A proline sits in a loop between two strands of the target, an HTH hxlR-type domain-containing protein. Its ring and the nearby valines offer a nonpolar surface, while arginines and a lysine give other parts of the site a positive charge.

The target sequence: MTIYEKGPVCPVATTVNLIGSKWKLLILRELLTKTMRFKELERNIEGISQKMLTQDLRKLEQDGIVIRTVYAEVPPRVEYSLSELGETLRPIIHELRSWGLDYLELEKTQNVPNSK

The starting binder, a nanobody: QVQLVESGGGSVQAGGSLRLSCAASGRTISTHLVAWFRQAPGKERENVAVIDGGTGGTYYAESVKGRFTISRDNAKNTVYLQMNSLKPEDTAVYYCAAAKRLEDLEDEDDDNFYWGQGTQVTVSS

This is the structural model for those sequences.
């Protein structure tokens, strides 16, 4: 017997499904500063593999958050930027950064050694 | 995993034509980008044309636009470079190369980048 079933879309879960990975959030952080090429993103995001960067850029593009633009020169130049939707994530990324900074400061004061 | 063999090079007079072939084995070109590069003596290697094996989209360097045509035959797993109106400055060793993504063309020493051995093209005045 089924007492109760919940299946509604949770807005927080929707957001997590779209951007809720370490690498996606860091990609968004970088693209909020400027339009970038793949190698710039790879260089600026410490520890990301080429495979992971490729997969997450593809997903962000499929979800309409990132725009992949190919310029017809030779060799072709490929750039990644935020869509209009992607730009709306700016306040969210800024709040994540603010919370992280506050947490790091809390951790630092908790770990300050005393002379006793 | 992808093996590329160029052919069709040779000597021709200025104004002449040559058709280069790049036969691929090991993997199908329909999932790859195939590029032609050239390197003249004492110069850096330069990309002259790219074709997307899947979509058929093409890209050309300004120095060869209107004279060179890159094409593919997926059934033969082969890419061609038709070179018309050849000039002495087109003299070079021509290499075909394959990569999975356009972004991979930026890094020639990447594990995702496969080179042929090259074929000489000589254009005499």
């Amino acid at each position: 017997m089924t007492i109760y079933e919940k299946g509604p879309v949770c807005p927080v879960a929707t957001t997590v499904n779209l951007i809720g990975s370490k690498w996606k959030l860091l990609i968004l952080r970088e693209l909020l500063t400027k339009t970038m090429r793949f190698k710039e993103l790879e260089r600026n995001i410490e520890g990301i593999s080429q495979k992971m960067l490729t997969q997450d850029l593809r997903k962000l593009e499929q979800d309409g958050i990132v725009i992949r633009t190919v310029y017809a020169e030779v060799p072709p130049r490929v750039e990644y930027s935020l869509s209009e939707l992607g730009e709306t994530l700016r306040p969210i990324i800024h709040e994540l950064r603010s919370w992280g900074l506050d947490y790091l400061e809390l951790e630092k004061t908790q770990n300050v050694p005393n002379s006793k | 995993q992808v093996q590329l063999v160029e052919s069709g090079g040779g000597s021709v007079q200025a104004g002449g034509s040559l058709r280069l072939s790049c036969a691929a084995s090991g993997r199908t070109i329909s999932t790859h980008l195939v590029a032609w590069f050239r390197q003249a003596p004492g110069k850096e290697r330069e990309n002259v044309a790219v074709i997307d094996g899947g979509t058929g989209g093409t890209y050309y360097a300004e120095s060869v636009k209107g004279r060179f045509t890159i094409s593919r035959d997926n059934a033969k797993n082969t890419v061609y470079l038709q070179m018309n109106s050849l000039k002495p400055e087109d003299t070079a060793v021509y290499y075909c190369a394959a990569a999975k993504r356009l972004e991979d063309l930026e890094d020639e020493d990447d594990d995702n980048f496969y080179w042929g051995q090259g074929t000489q093209v000589t254009v005499s005045s």

The structures and binding effects described here, however plausible, are only predictions. Numbering runs sequentially along each chain, not by an antibody scheme, and residues belong to the binder unless marked as the target's. At the start, the framework and CDR2 meet the loop around target P76, while CDR3 reaches across the site.

Problem. What happens with R101→K/N112→P, both in CDR3?

Solution. Computed binding goes down, so the starting design stays. R101 lies against target F38 and hydrogen-bonds to target T54, while N112 hydrogen-bonds to target Q50. The variant cannot be placed reliably, so the loss of those bonds is only a possible cause.

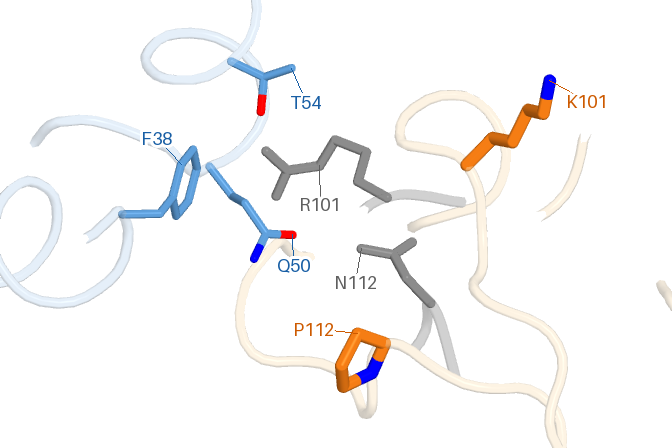
R101→K/N112→P laid onto the earlier pose, with old side chains gray, new ones orange, and target F38, Q50 and T54 blue. These views use one predicted model apiece and draw its polar contacts as dashes; only those that persist from model to model count as bonds in the text.

Problem. How does E106→P/D110→N, which removes two CDR3 acids, fare?

Solution. It scores below the starting design and is dropped. E106 forms a salt bridge with target R37, and D110 engages target K39 and Q50. Lost charge pairing or proline's constraint on the backbone could be responsible, but the new pose is too uncertain to tell.

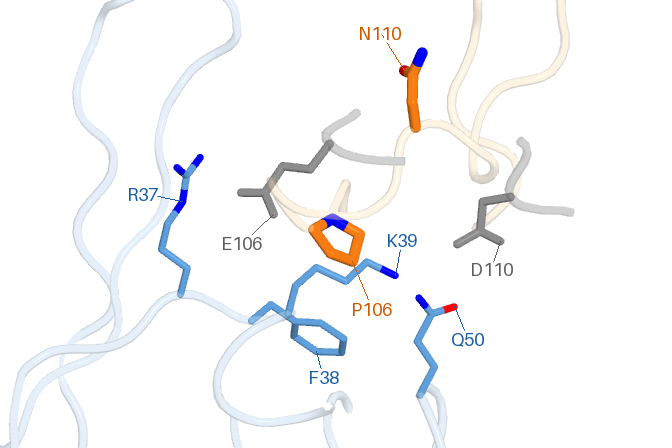
E106→P/D110→N laid onto the earlier pose, beside target R37, K39 and Q50.

Problem. What about G54→R/F113→L, in CDR2 and CDR3 respectively?

Solution. The pair is predicted to boost binding greatly and gives the best design so far. Neither position holds a lasting contact with the target before or after, and some packing elsewhere is lost. The contacts do not explain the gain, and neither mutation can take sole credit.

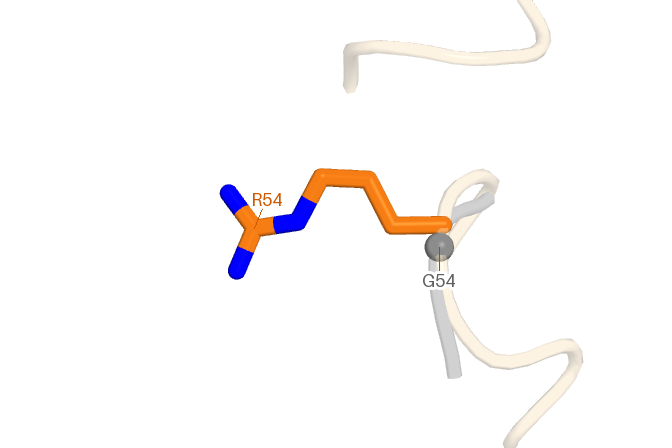
G54→R, with no target residue near enough to draw.

Problem. What does L33→P in CDR1 do on this new background?

Solution. Computed binding goes up, and the mutation is kept. Neither residue steadily touches the target, but R54 now forms a salt bridge with target E61, close to the like charges of target R58 and R68. Some framework packing disappears. Proline may act indirectly, by adjusting how the loops sit.

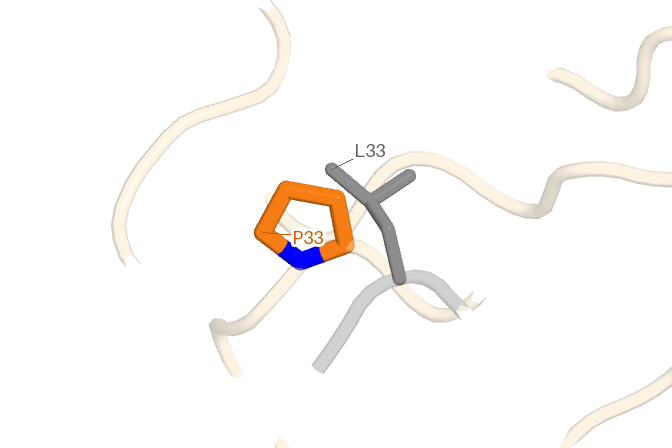
L33→P, with no target residue within drawing range.

Problem. Suppose CDR3 takes L102→Q. What follows?

Solution. This is expected to reduce affinity sharply, so leucine stays. L102 nestles against target V70, P76 and V78, whereas glutamine reaches only the last of these. A polar amide seems a poor match for this hydrophobic patch.

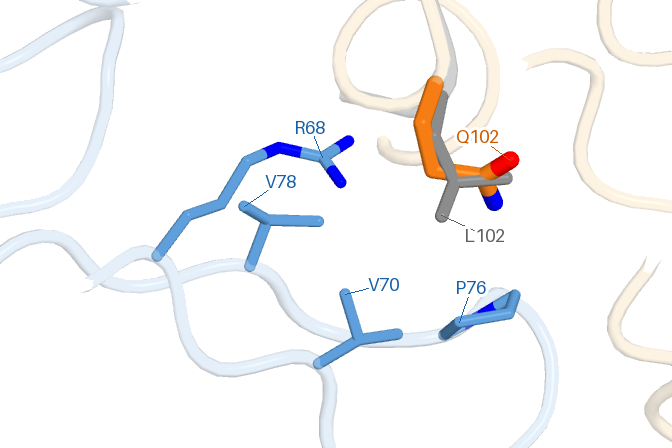
L102→Q beside target V70, P76 and V78.

Problem. Where does E106→D/N112→E in CDR3 leave the design?

Solution. Computed binding is about level, and the pair is not adopted. The shorter D106 keeps the salt bridge to target R37 and touches target P75. E112 merely grazes target Q50, where asparagine makes a hydrogen bond. The changes may each be minor, or they may cancel.

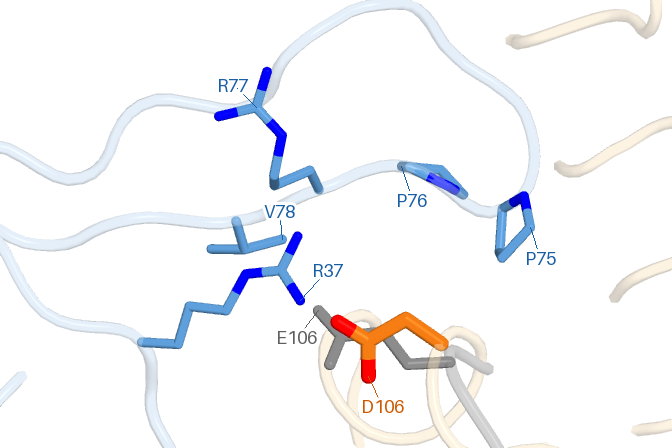
E106→D near target R37, P75 and P76.

Problem. What comes of Y59→V/L102→F, which shrinks a CDR2 side chain and enlarges one in CDR3?

Solution. The variant scores far below the best design so far and is set aside. Y59 covers target V70, A72 and P76, while valine meets target A72, E73 and V74. F102 retains leucine's partners, though its ring may fit them less well. This trial cannot separate the two effects.

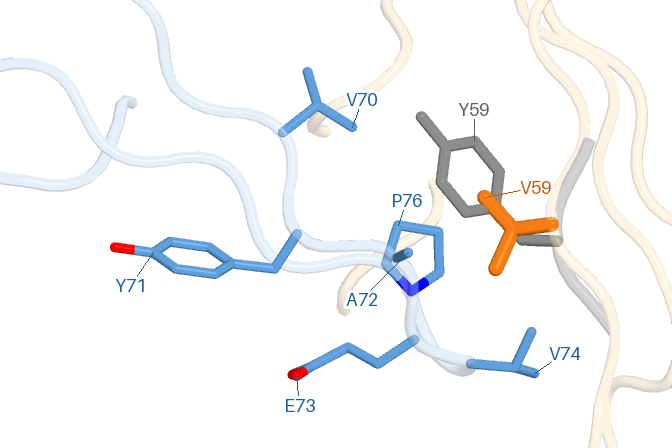
Y59→V with target V70, A72, E73, V74 and P76.

Problem. How does the design respond to G57→A/L102→P, in CDR2 and CDR3?

Solution. The pair is predicted to diminish binding greatly and is discarded. Position 57 has no stable contact either way. P102 gives up all of leucine's hydrophobic packing, and E103 loses touch with target V78. Given the glutamine result, position 102 is the likelier cause, though it is not isolated here.

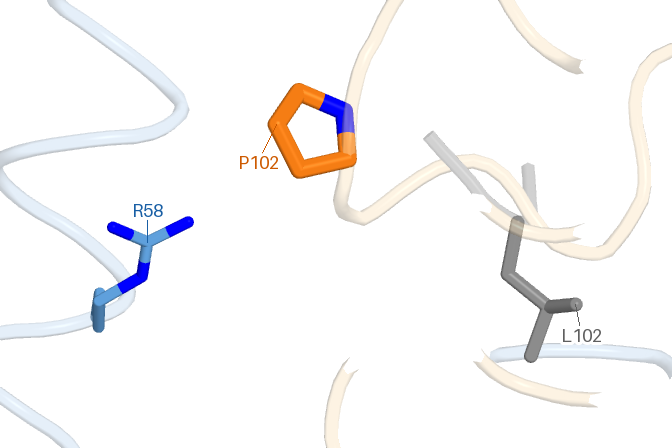
L102→P, with the old binder laid onto the new pose and target R58 drawn.

Problem. What is the effect of N112→S alone in CDR3?

Solution. Predicted affinity hardly moves, and asparagine remains. Serine loses the hydrogen bond to target Q50, which suggests that the bond is worth little, perhaps because water can satisfy the same groups.

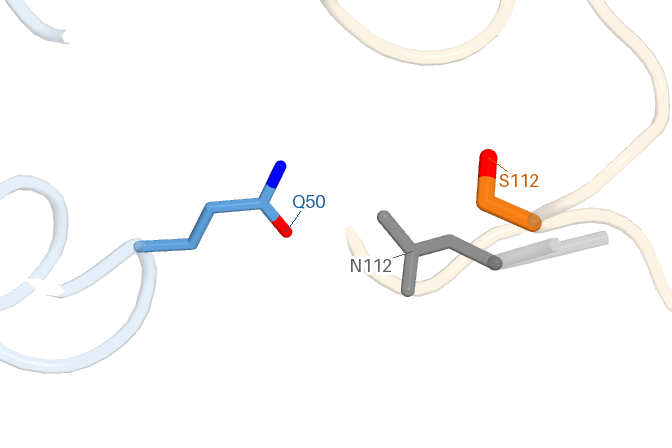
N112→S beside target Q50.

Problem. In CDR2, what does R54→L do?

Solution. Computed binding goes down, so arginine is retained. R54 pairs with target E61 and leans on target R68, while leucine finds no steady partner. Those interactions appear to outweigh any repulsion from target R58 and R68.

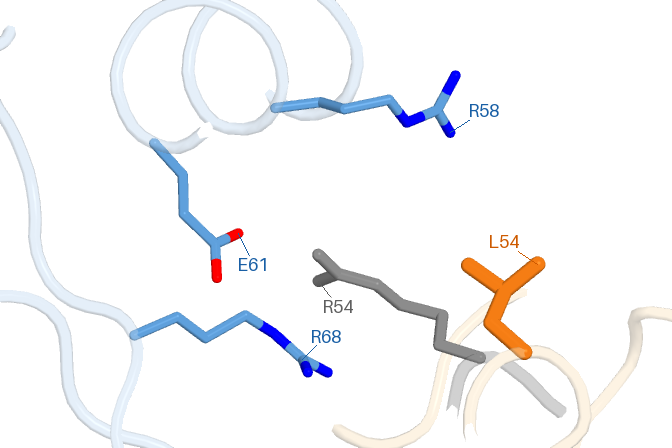
R54→L among target R58, E61 and R68.

Problem. And D52→W, nearby in CDR2?

Solution. It is expected to reduce affinity substantially and is rejected. D52 has no persistent contact. Tryptophan reaches target V70, but the binder shifts and R54 loses its salt bridge to target E61. The added bulk seems to buy a contact at the expense of the wider fit.

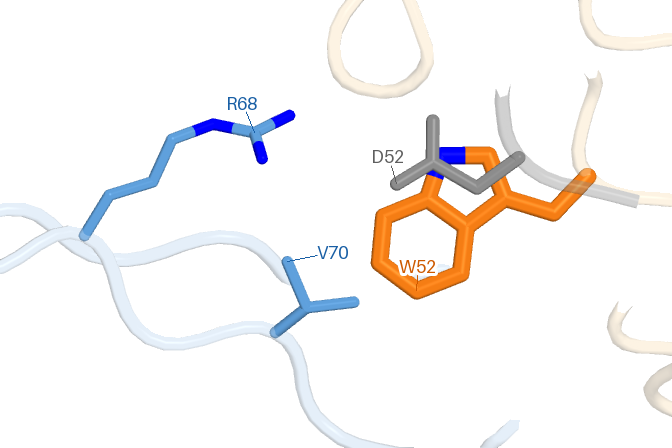
D52→W near target R68 and V70.

Problem. How does Y59→P in CDR2 compare?

Solution. It scores above the best design so far and is carried forward. Proline keeps target A72 and trades target V70 and P76 for target E73 and V74, while L105 and E106 settle against target P76. The binder may now wrap this loop more snugly. Valine makes similar contacts in the earlier pair, hinting that L102→F is the burden there, although proline's rigidity could also matter.

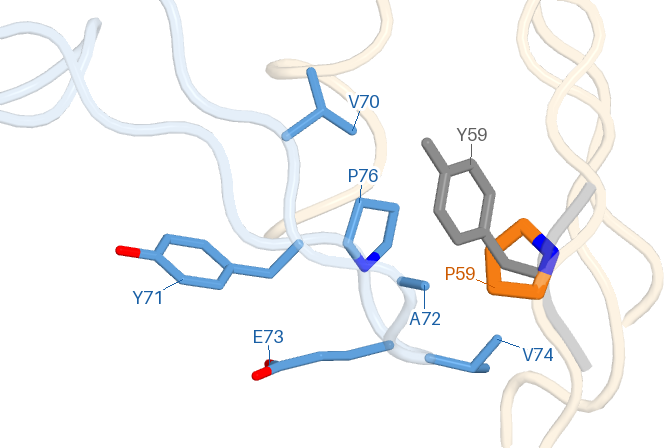
Y59→P with target V70, A72, E73, V74 and P76.

Problem. What if N112→G removes this CDR3 side chain altogether?

Solution. Computed binding is essentially unchanged, and the mutation is not kept. The hydrogen bond to target Q50 goes, as does the salt bridge between D110 and target K39. Neither seems to contribute much.

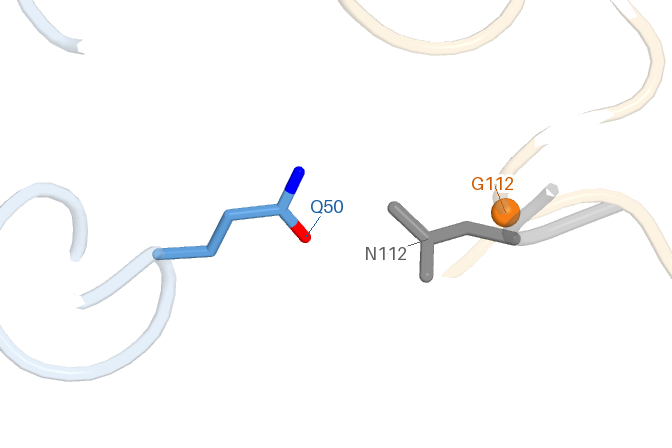
N112→G beside target Q50.

Problem. What results from L105→I, a swap of isomers in CDR3?

Solution. The mutation is predicted to diminish binding, so leucine stays. Both side chains rest on target P76. Elsewhere, R54 and R101 gain packing and D110 loses its salt bridge, which offers no clear explanation. Isoleucine's branch near the backbone may suit the loop less well.

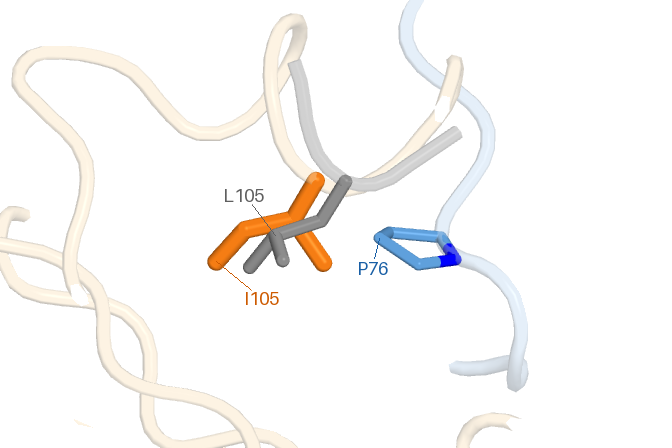
L105→I against target P76.

Problem. How does E103→I in CDR3 turn out?

Solution. Computed binding goes down steeply, and glutamate is retained. Both residues press against target F38 and V78, but only glutamate adds a salt bridge to target R68 and a hydrogen bond to target Y80. The polar contacts of D110 and N112 also vanish. This spot appears to need the carboxylate as well as the packing.

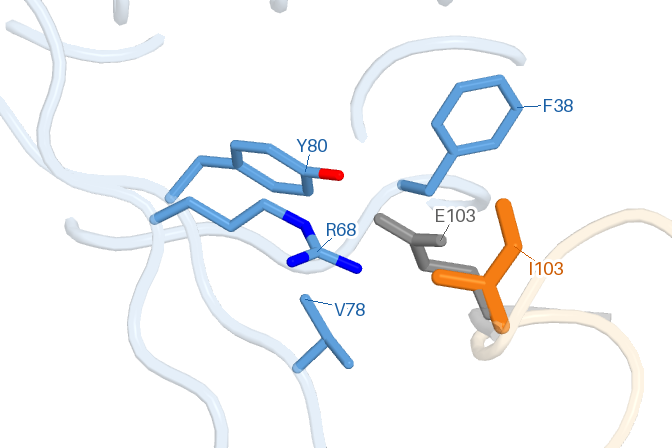
E103→I among target F38, R68, V78 and Y80.

Problem. What does D110→G in CDR3 change?

Solution. It scores about level with the best design so far and is not adopted. Glycine gives up the salt bridge to target K39, suggesting that this charge pair counts for much less than the interactions of E103.

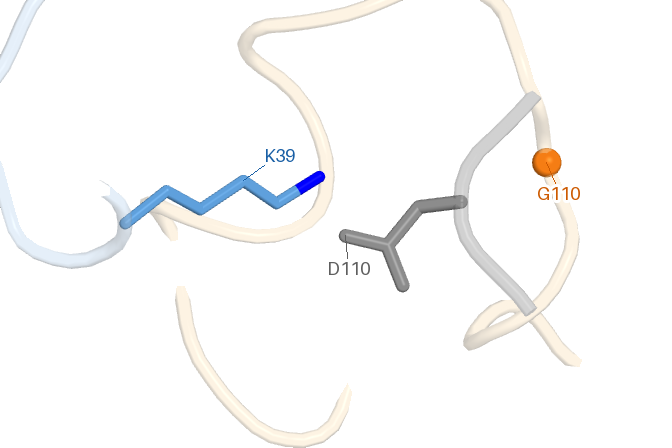
D110→G beside target K39.

The best design overall carries L33→P/G54→R/Y59→P/F113→L and is predicted to bind far better than the start, with a confidently modelled interface.

Its sequence: QVQLVESGGGSVQAGGSLRLSCAASGRTISTHPVAWFRQAPGKERENVAVIDGRTGGTPYAESVKGRFTISRDNAKNTVYLQMNSLKPEDTAVYYCAAAKRLEDLEDEDDDNLYWGQGTQVTVSS

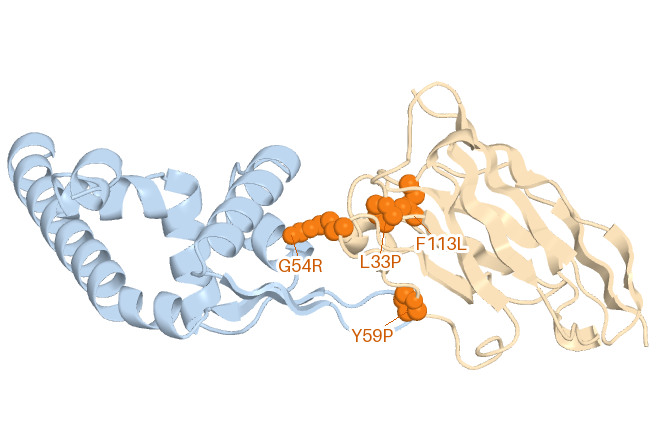
The final complex, with the target pale blue, the binder pale orange, and side chains that differ from the start as orange spheres.

What, then, does this target want? The predictions favor a CDR3 built around leucine at 102, covering target V70, P76 and V78, and glutamate at 103, bonding to target R68 and Y80. They also favor leucine over isoleucine at 105, proline at 59 against the target loop, and arginine at 54 within reach of target E61. Proline at 33 helps without direct contact, while L113 is never tested alone. R101 and an acid at 106 seem worth keeping, though that evidence comes only from paired mutations.

Positions 110 and 112 tolerate losing their polar contacts. The changes to avoid, on these predictions, are a polar residue at 102 (and probably proline or an aromatic ring there), a purely hydrophobic one at 103, and bulk at 52 that shifts the binder.